The binder, an antibody Fv, covered a surface of strands and loops on an ExsA-like N-terminal regulatory domain-containing protein from Pseudomonadota, including the first residues of the target chain. Nothing was tested at the bench, so all structures and effects on binding are a model's predictions.

Target sequence: MAMTLEVLPAALYSMRNVKPVLADDGSSILHKTLETNLENKAIYIATPLIVYIKQGKQIIRDYDRVANVVDENHLIFLSKGVYTVSDYVTGSDIFEAVLLFFDDKLIAK

Starting Fv: VH: EVQLQQSGPELVKPGASVKISCKASGYDFTEFNMNWMKQSPEKSLEWIGEIDPKDGETTDNQKFKAKATLTVDKSSSTAYMQLKSLTSEDSAVYYCARWIFDYWGQGTSVTVSS VL: DIVLTQSPASLAVSLGQRATISCRASESSLKKPIIVIQWYQQKPGQPPKVLIYANDKLKSGVPARFSGSGSGTDFSLNIHPVEEDDIAMYFCQQLTQLPYTFGGGTKLEIK

Here is the predicted structure of the unmutated complex.
Amino acid sequence: MAMTLEVLPAALYSMRNVKPVLADDGSSILHKTLETNLENKAIYIATPLIVYIKQGKQIIRDYDRVANVVDENHLIFLSKGVYTVSDYVTGSDIFEAVLLFFDDKLIAK
Amino acid sequence: EVQLQQSGPELVKPGASVKISCKASGYDFTEFNMNWMKQSPEKSLEWIGEIDPKDGETTDNQKFKAKATLTVDKSSSTAYMQLKSLTSEDSAVYYCARWIFDYWGQGTSVTVSS
Amino acid sequence: DIVLTQSPASLAVSLGQRATISCRASESSLKKPIIVIQWYQQKPGQPPKVLIYANDKLKSGVPARFSGSGSGTDFSLNIHPVEEDDIAMYFCQQLTQLPYTFGGGTKLEIK
């Protein structure tokens, strides 16, 4: 599959495996589930993001290929930027994460 | 260290075909798509398409769909682009670049002369 | 297709001064809310080299005198202070929407 650069959070609202939990004028909380692995998906994060992994594991690489591994029950903060994301189903039947997008002004500096 | 080494310059006649290679090293070839670009003599850049080395699936710029065929050989970590039915308008430097264009090959000059 | 219009096509700047290169994206073809721009430097006989990614992020190893800015459809590359090593062609590229497209390029020269 060709690796097109998806713009987040906007692209997530159209995905069947993603459910909005709460959204307002610059912030949103999204719930993402997968039954199979997602590997090396290129994304642009348009607003700052916190990812909390409820089940499974996520590997996030930035443009300069620094890899961060986020295990179950851990979280990571990501600033605006280009990343490659891999989501893995481990130990359980699904990958499950909560994504918290923030207004830039709330995170400024 | 990521490197993309392209095949050497080609001087060909109109109507011929050419196959350009791009050999990857320093990373897992199957983890990243390979892009191909054309840079014409006036120095404009055009994206030709990309190929997923895992399964050989391509996404092509419609402009080049009839002109260029992209393939890979996983055993040699090499991507290929074949250009067919060459005309003088195909004379350019052609580049491979991986993923989101973070690493580029050195370029392959193709000159079509009658 | 998203058309990227670079301006100026050619720019002559004195050493130590500021160079500003504009990249404007066509709105009529835009299908996604945000355009993501990548900037390149290309010297004769060499492939393009990434300077700026994600609109305003400096690629590692690139001097801090390069910076990117802009949003919506209007983007800029700034070089300050301009050094002799900066004589090159500069391109913008959008990576958000297929087909990927490039600007027409800007030639930077020293006055």

Residues are numbered sequentially along each chain, not by an antibody scheme. Each round mutated the parent, the best design up to that point, and was compared with it.

## Round 1: CDR-L1

VL isoleucine 34, which packed on target Val7, was changed to leucine. The variant ranked lower and was dropped. It could not be placed confidently on the target. The two side chains are equally large, so the shape of isoleucine, branched close to the backbone, probably mattered.

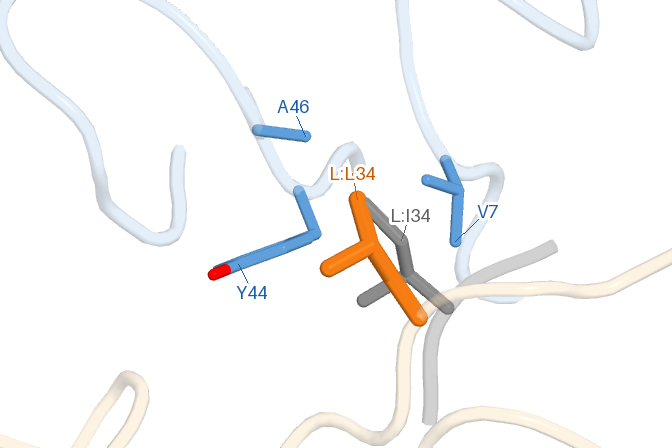
VL isoleucine 34 (gray) to leucine (orange), with target Val7, Tyr44 and Ala46 in blue. Dashes in these pictures mark polar contacts in a single prediction; the text counts only contacts that most of the models share.

## Round 2: CDR-L1 and CDR-L2

The mutations were VL isoleucine 34 to phenylalanine, aspartate 56 to glutamate and lysine 59 to aspartate. The old residues lay against target Val7, Lys80 (marginally) and Tyr63, respectively. The variant ranked far lower, with no reliable pose. A bulky ring at VL 34 or a new negative charge near target Asp64 could have been responsible.

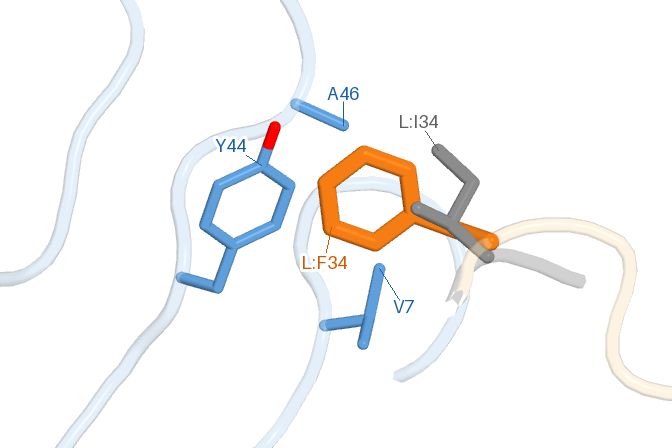
VL isoleucine 34 to phenylalanine, overlaid on the parent's pose beside target Val7, Tyr44 and Ala46.

## Round 3: CDR-H2 and CDR-L2

VH aspartate 55 to phenylalanine was combined with VL asparagine 55 to glycine and aspartate 56 to alanine. The VH residue had no stable contact, and the VL pair only grazed target Tyr44 and Lys80. The set was expected to hurt binding greatly, and its placement was uncertain. Such sparse contacts did not explain the loss.

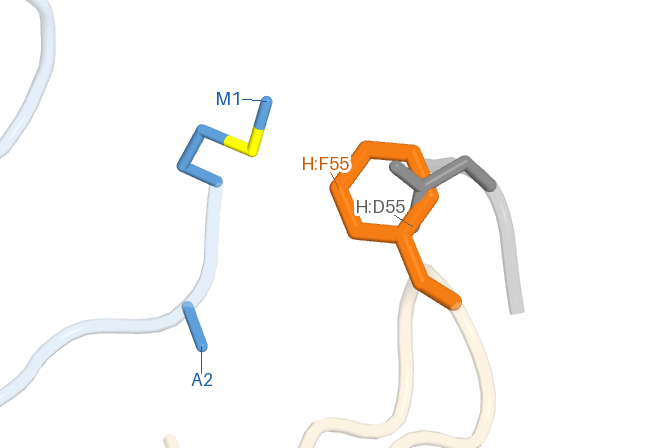
VH aspartate 55 to phenylalanine, with target Met1 and Ala2.

## Round 4: VH loops and VL framework

This round changed VH glutamate 31 to threonine, VH threonine 59 to glutamate and VL tyrosine 53 to tryptophan. VH Glu31 had a backbone hydrogen bond to target Asn40, VH Thr59 brushed target Ala2, and VL Tyr53 packed on target Tyr63. The modelled interface deteriorated sharply, leaving no dependable pose. The larger tryptophan may have crowded target Tyr63, though it was not tried alone.

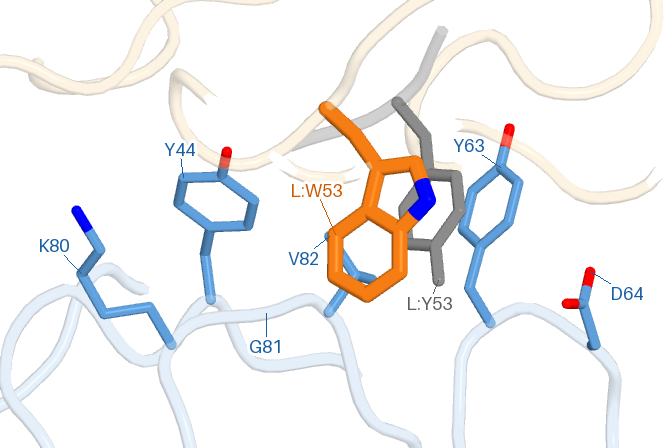
VL tyrosine 53 to tryptophan, near target Tyr44, Tyr63, Asp64 and Val82.

## Round 5: CDR-L3

VL threonine 96 to valine accompanied VL tyrosine 100 to valine. The threonine had skimmed target Leu5, and the tyrosine hydrogen-bonded to the backbone of target Met3. The variant ranked higher and became the parent.

VL Val100 packed on target Met3, while VL Val96 lightly touched target Thr4 and Val7. VL Leu95 gained packing and a backbone-to-backbone hydrogen bond with target Leu5. VL Ser60 gained a bond to target Asp64, and VL Lys57 lost its bond to target Lys80. The nonpolar pair may have let CDR-L3 settle against the target's largely hydrophobic N-terminus.

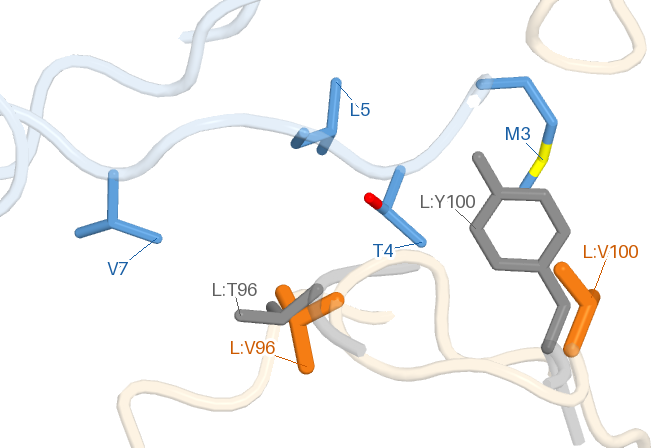
VL threonine 96 and tyrosine 100 to valine, with target Met3, Thr4, Leu5 and Val7.

## Round 6: CDR-H3 and CDR-L3

VH isoleucine 100, packed on target Tyr63, was changed to leucine, along with VL glutamine 97 to lysine and leucine 98 to glutamate. At target Thr4, the glutamine had made slight contact and the VL leucine had packed. The modelled interface improved, and all three were kept.

VH Leu100 packed on target Met3, Leu5, Ala42 and Tyr63 and made a backbone hydrogen bond to that tyrosine. The new VL residues met target Thr4 much as before. Wider hydrophobic packing by the leucine was a plausible but unisolated cause.

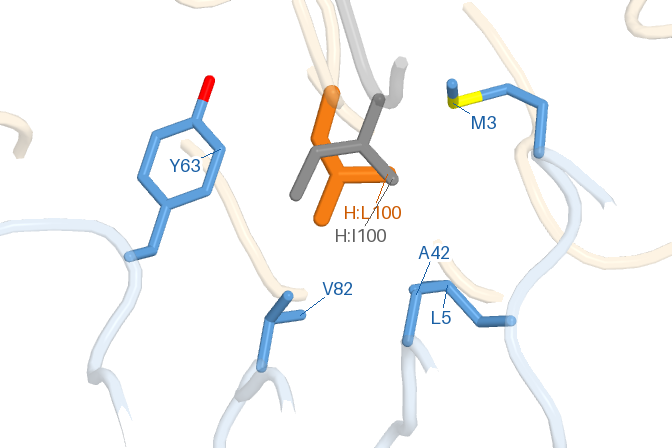
VH isoleucine 100 to leucine, among target Met3, Leu5, Ala42, Tyr63 and Val82.

## Round 7: CDR-H2 and CDR-L2

The mutations were VH glutamate 50 to tyrosine, VL asparagine 55 to phenylalanine and VL leucine 58 to arginine. The glutamate had packed on target Ala2 and Met3 and bonded to the latter's backbone; the VL residues grazed target Tyr44 and Asp64. The combination was expected to hurt and was discarded.

VH Tyr50 nevertheless added contacts with target Met1, and VL Phe55 packed on target Tyr44. Losing an acid near the target's positively charged amino terminus may have outweighed those gains.

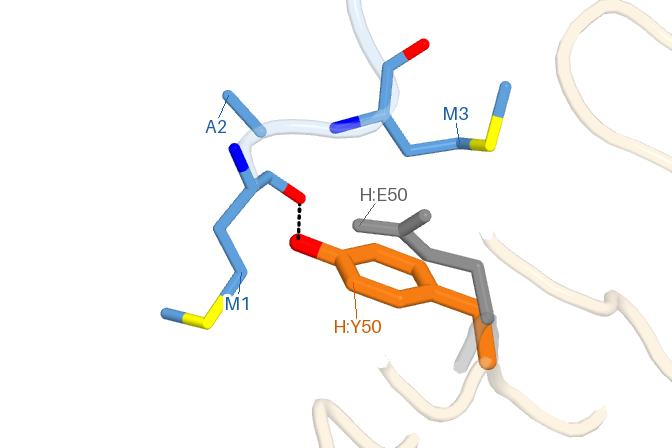
VH glutamate 50 to tyrosine, with target Met1, Ala2 and Met3.

## Round 8: CDR-L3

VL leucine 95, which packed and paired backbones with target Leu5, was changed to glutamine. VL lysine 97, in faint contact with target Thr4, also became glutamine. The ranking was essentially unchanged, and the parent stayed. VL Gln95 kept both interactions, as might be expected of a long side chain on an unaltered backbone.

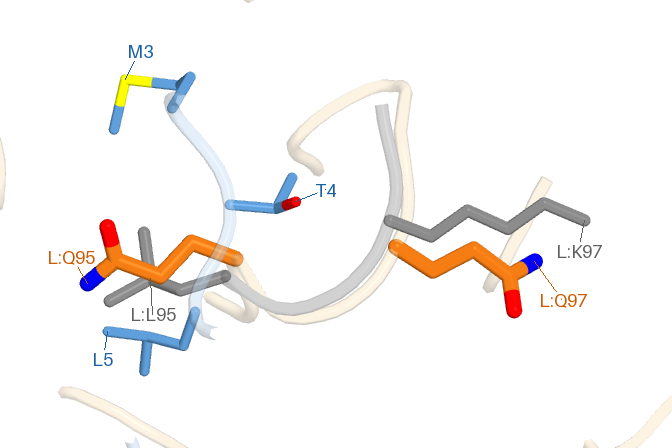
VL leucine 95 and lysine 97 to glutamine, beside target Met3, Thr4 and Leu5.

## Round 9: CDR-H3 and CDR-L2

VH aspartate 102 to glycine came with VL leucine 58 to valine and serine 60 to threonine. The aspartate had packed on target Tyr63; the leucine brushed target Asp64, and the serine hydrogen-bonded to it. The variant ranked about level and was not adopted. VH Gly102 retained little contact, but VL Thr60 and Tyr53 bonded to target Arg65, perhaps offsetting the losses.

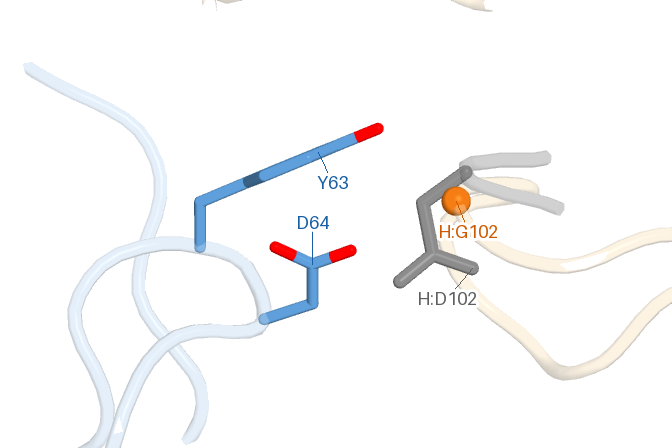
VH aspartate 102 to glycine, with target Tyr63 and Asp64.

## Round 10: CDR-H1, CDR-H3 and CDR-L1

This round changed VH phenylalanine 32 to tyrosine, VH aspartate 102 to tryptophan and VL valine 36 to phenylalanine. The VH residues had packed on target Arg61 and Tyr63, respectively, and the valine on target Leu5 and Tyr44. The variant ranked much lower, and no trustworthy pose emerged. Every side chain grew, which suggested overcrowding.

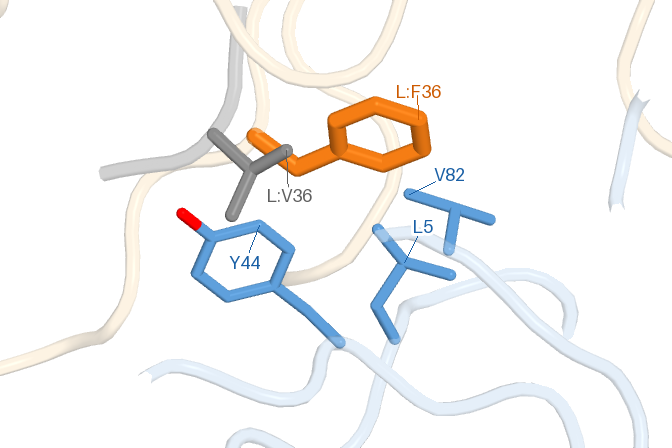
VL valine 36 to phenylalanine, overlaid on the parent's pose near target Leu5, Tyr44 and Val82.

## Round 11: CDR-L3

VL valine 96 to threonine was paired with VL glutamate 98 to proline. The valine had lightly touched target Thr4, Leu5 and Val7, and the glutamate packed on target Thr4. The modelled interface deteriorated, so neither was kept. Contacts at both positions persisted and offered no explanation, although threonine added polarity near hydrophobic residues and proline may have constrained the loop.

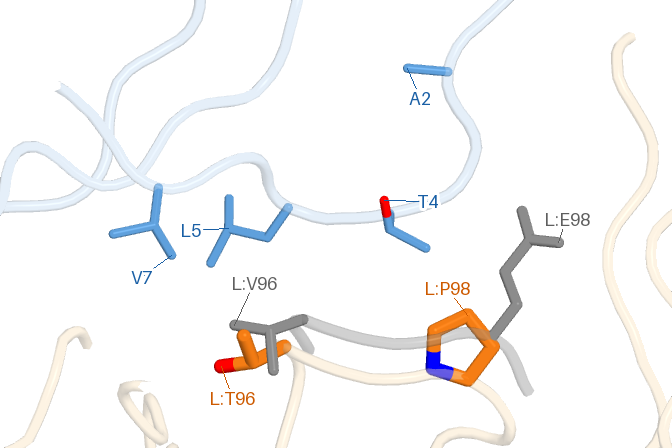
VL valine 96 to threonine and glutamate 98 to proline, with target Ala2, Thr4, Leu5 and Val7.

## Round 12: CDR-H3

VH tryptophan 99, which packed on target Arg61, Tyr63 and Thr84, was changed to serine. This lone mutation was expected to help and was carried forward. The serine gave up that packing and made a backbone hydrogen bond to target Arg65. Despite its contacts, the large ring had probably hindered a close fit.

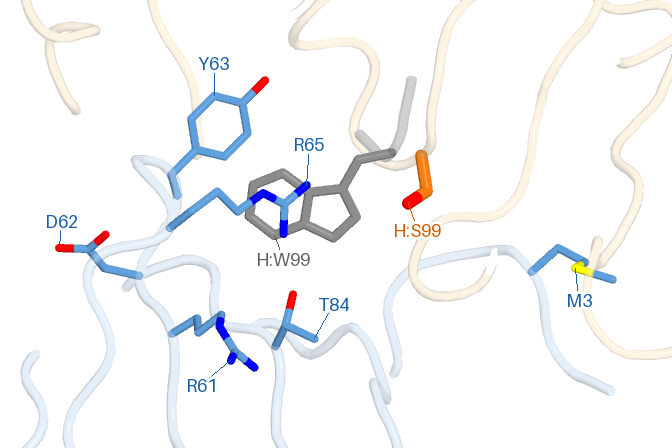
VH tryptophan 99 to serine, near target Arg61, Tyr63, Arg65 and Thr84.

## Round 13: CDR-L1 and CDR-L2

The mutations were VL valine 36 to leucine, alanine 54 to isoleucine and lysine 59 to tyrosine. The valine and alanine had packed on target Tyr44, the valine also on target Leu5. The lysine lay on target Tyr63 and formed a salt bridge with target Asp64. The variant ranked far lower and could not be positioned reliably. Added bulk around target Tyr44 and loss of the charge pair were both possible causes.

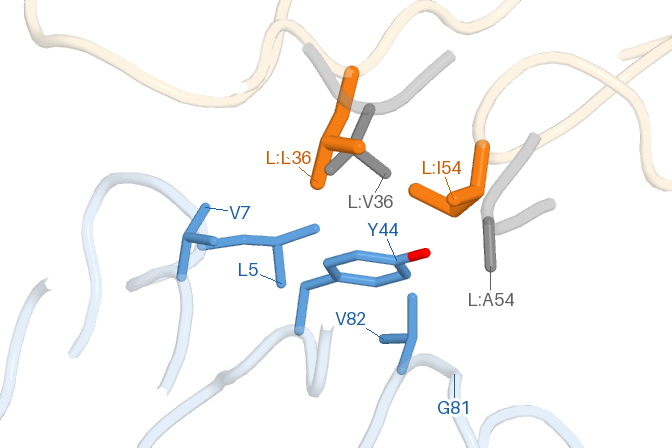
VL alanine 54 to isoleucine and valine 36 to leucine, with target Leu5, Tyr44, Gly81 and Val82.

## Round 14: CDR-H3 and CDR-L1

VH leucine 100 to arginine was combined with VL valine 36 to isoleucine. The leucine had packed on target Tyr63 and Val82, with a backbone bond to the former, and the valine on target Leu5 and Tyr44. The modelled interface deteriorated severely, and the pose was unresolved. Arginine probably suited this nonpolar site poorly, but enlarging VL 36 may also have contributed.

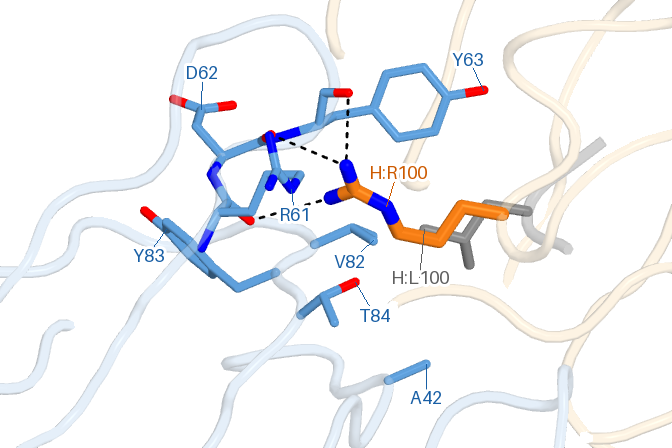
VH leucine 100 to arginine, near target Ala42, Arg61, Tyr63 and Val82.

## Round 15: CDR-H2, CDR-L1 and CDR-L2

VH glutamate 50 to tyrosine was joined by VL isoleucine 34 to methionine and serine 60 to histidine. The glutamate had packed on target Met3 and the isoleucine on target Val7 and Tyr44, while the serine bonded to target Asp64. Together they were expected to hurt binding considerably.

VH Tyr50 again reached target Met1, VL Met34 kept the same partners, and VL His60 packed and made a backbone bond at target Asp64. VH Leu100 lost contact with target Val82, but these shifts hardly accounted for so large a drop.

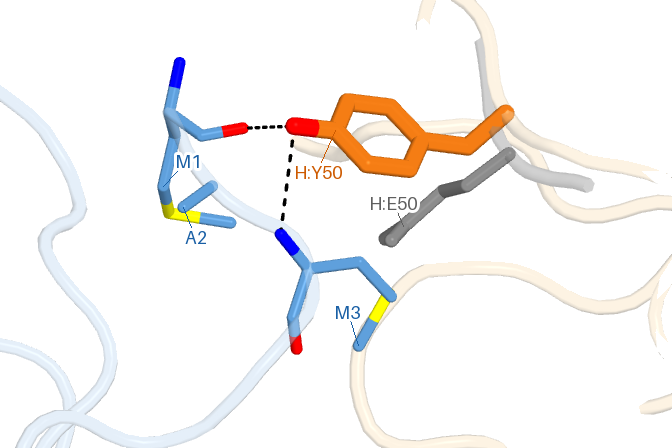
VH glutamate 50 to tyrosine, beside target Met1, Ala2 and Met3.

## Round 16: CDR-L3

VL leucine 95, still packed and backbone-bonded to target Leu5, was changed to glutamine. VL proline 99, with no consistent contact, became threonine. The variant ranked higher and replaced the parent.

VL Gln95 preserved its interactions, and VL Thr99 grazed target Met3 and Thr4. VH Glu31 traded its bond to target Asn40 for a salt bridge with target Arg65 and, with VH Phe32, engaged target Met1. VH Lys54 lost its salt bridge to target Glu39. Removing proline may have relaxed the loop, though it was not tried alone.

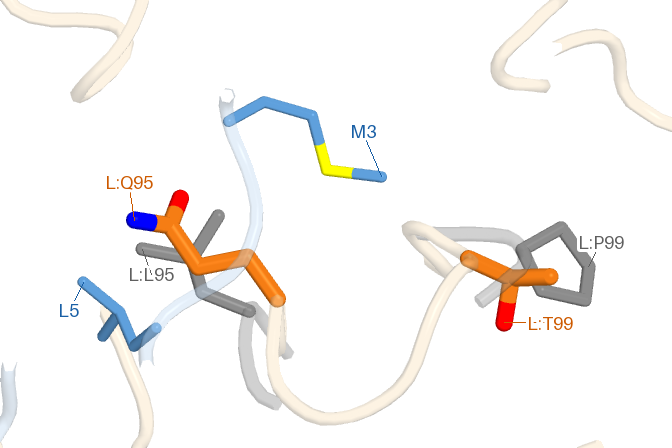
VL leucine 95 to glutamine and proline 99 to threonine, with target Met3 and Leu5.

## Round 17: CDR-H1 and CDR-L1

The mutations were VH phenylalanine 29 to valine, VL serine 29 to aspartate and VL proline 33 to glycine, all at sites without steady target contact. The modelled interface improved, and the set was retained.

The new residues also stayed clear of the target. VH Glu31 and Phe32 released target Met1, while VH Asn33 rearranged its bond to that residue and packed on target Met3. Any benefit was presumably indirect, through loop shape.

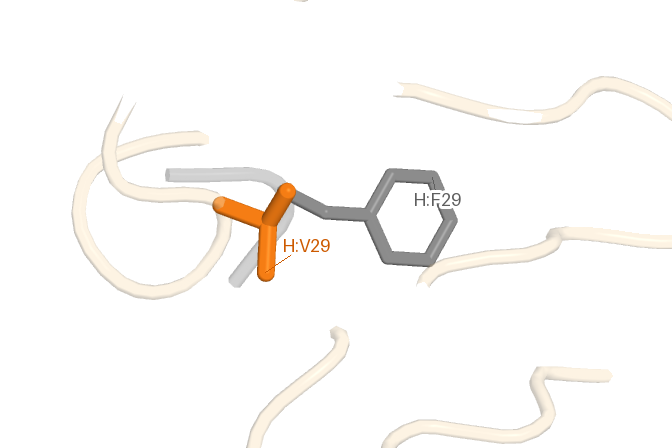
VH phenylalanine 29 to valine, with no target residue close enough to be drawn.

## What the predictions favored

The best design combined rounds 5, 6, 12, 16 and 17. It ranked far higher than the start, and its interface was predicted with confidence.

Final Fv: VH: EVQLQQSGPELVKPGASVKISCKASGYDVTEFNMNWMKQSPEKSLEWIGEIDPKDGETTDNQKFKAKATLTVDKSSSTAYMQLKSLTSEDSAVYYCARSLFDYWGQGTSVTVSS VL: DIVLTQSPASLAVSLGQRATISCRASESDLKKGIIVIQWYQQKPGQPPKVLIYANDKLKSGVPARFSGSGSGTDFSLNIHPVEEDDIAMYFCQQQVKETVTFGGGTKLEIK

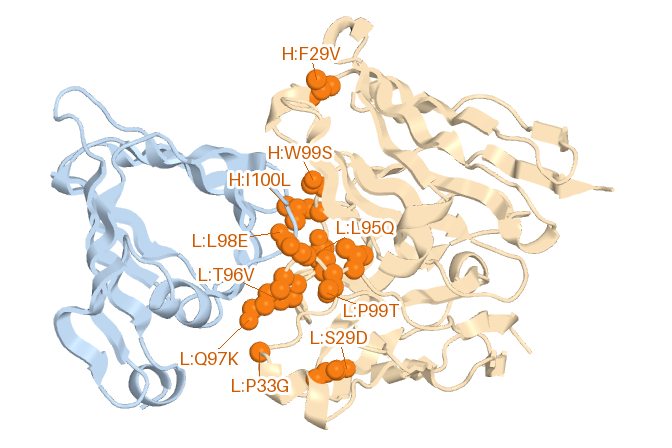
The final complex, with the target in pale blue, the Fv in pale orange and the side chains that differ from the start as orange spheres.

The predictions favored gripping the target's N-terminus largely by its backbone. Polar VH Asn33, Glu50, Asp52 and Glu57 bonded to target Met1 or Met3, while VL Gln95 and Lys97 paired backbones with target Leu5.

The hydrophobic patch appeared to want compact aliphatic residues: VL Ile34 and Val96 at target Val7, VL Val36 and Ala54 at target Tyr44, and VH Leu100 at target Val82, next to a small VH Ser99. Target Tyr63 was surrounded by VL Gln38, Tyr53 and Lys59 and VH Leu100 and Asp102. Complementary charges completed the site, with VL Lys59 at target Asp64 and VH Glu31 at target Arg65.

Single mutations argued against leucine at VL 34 and tryptophan at VH 99. Combined mutations argued, less directly, against enlarging VL 36, replacing VL Lys59, and placing tyrosine at VH 50 or arginine at VH 100. On this surface, the predictions favored close fit over added bulk.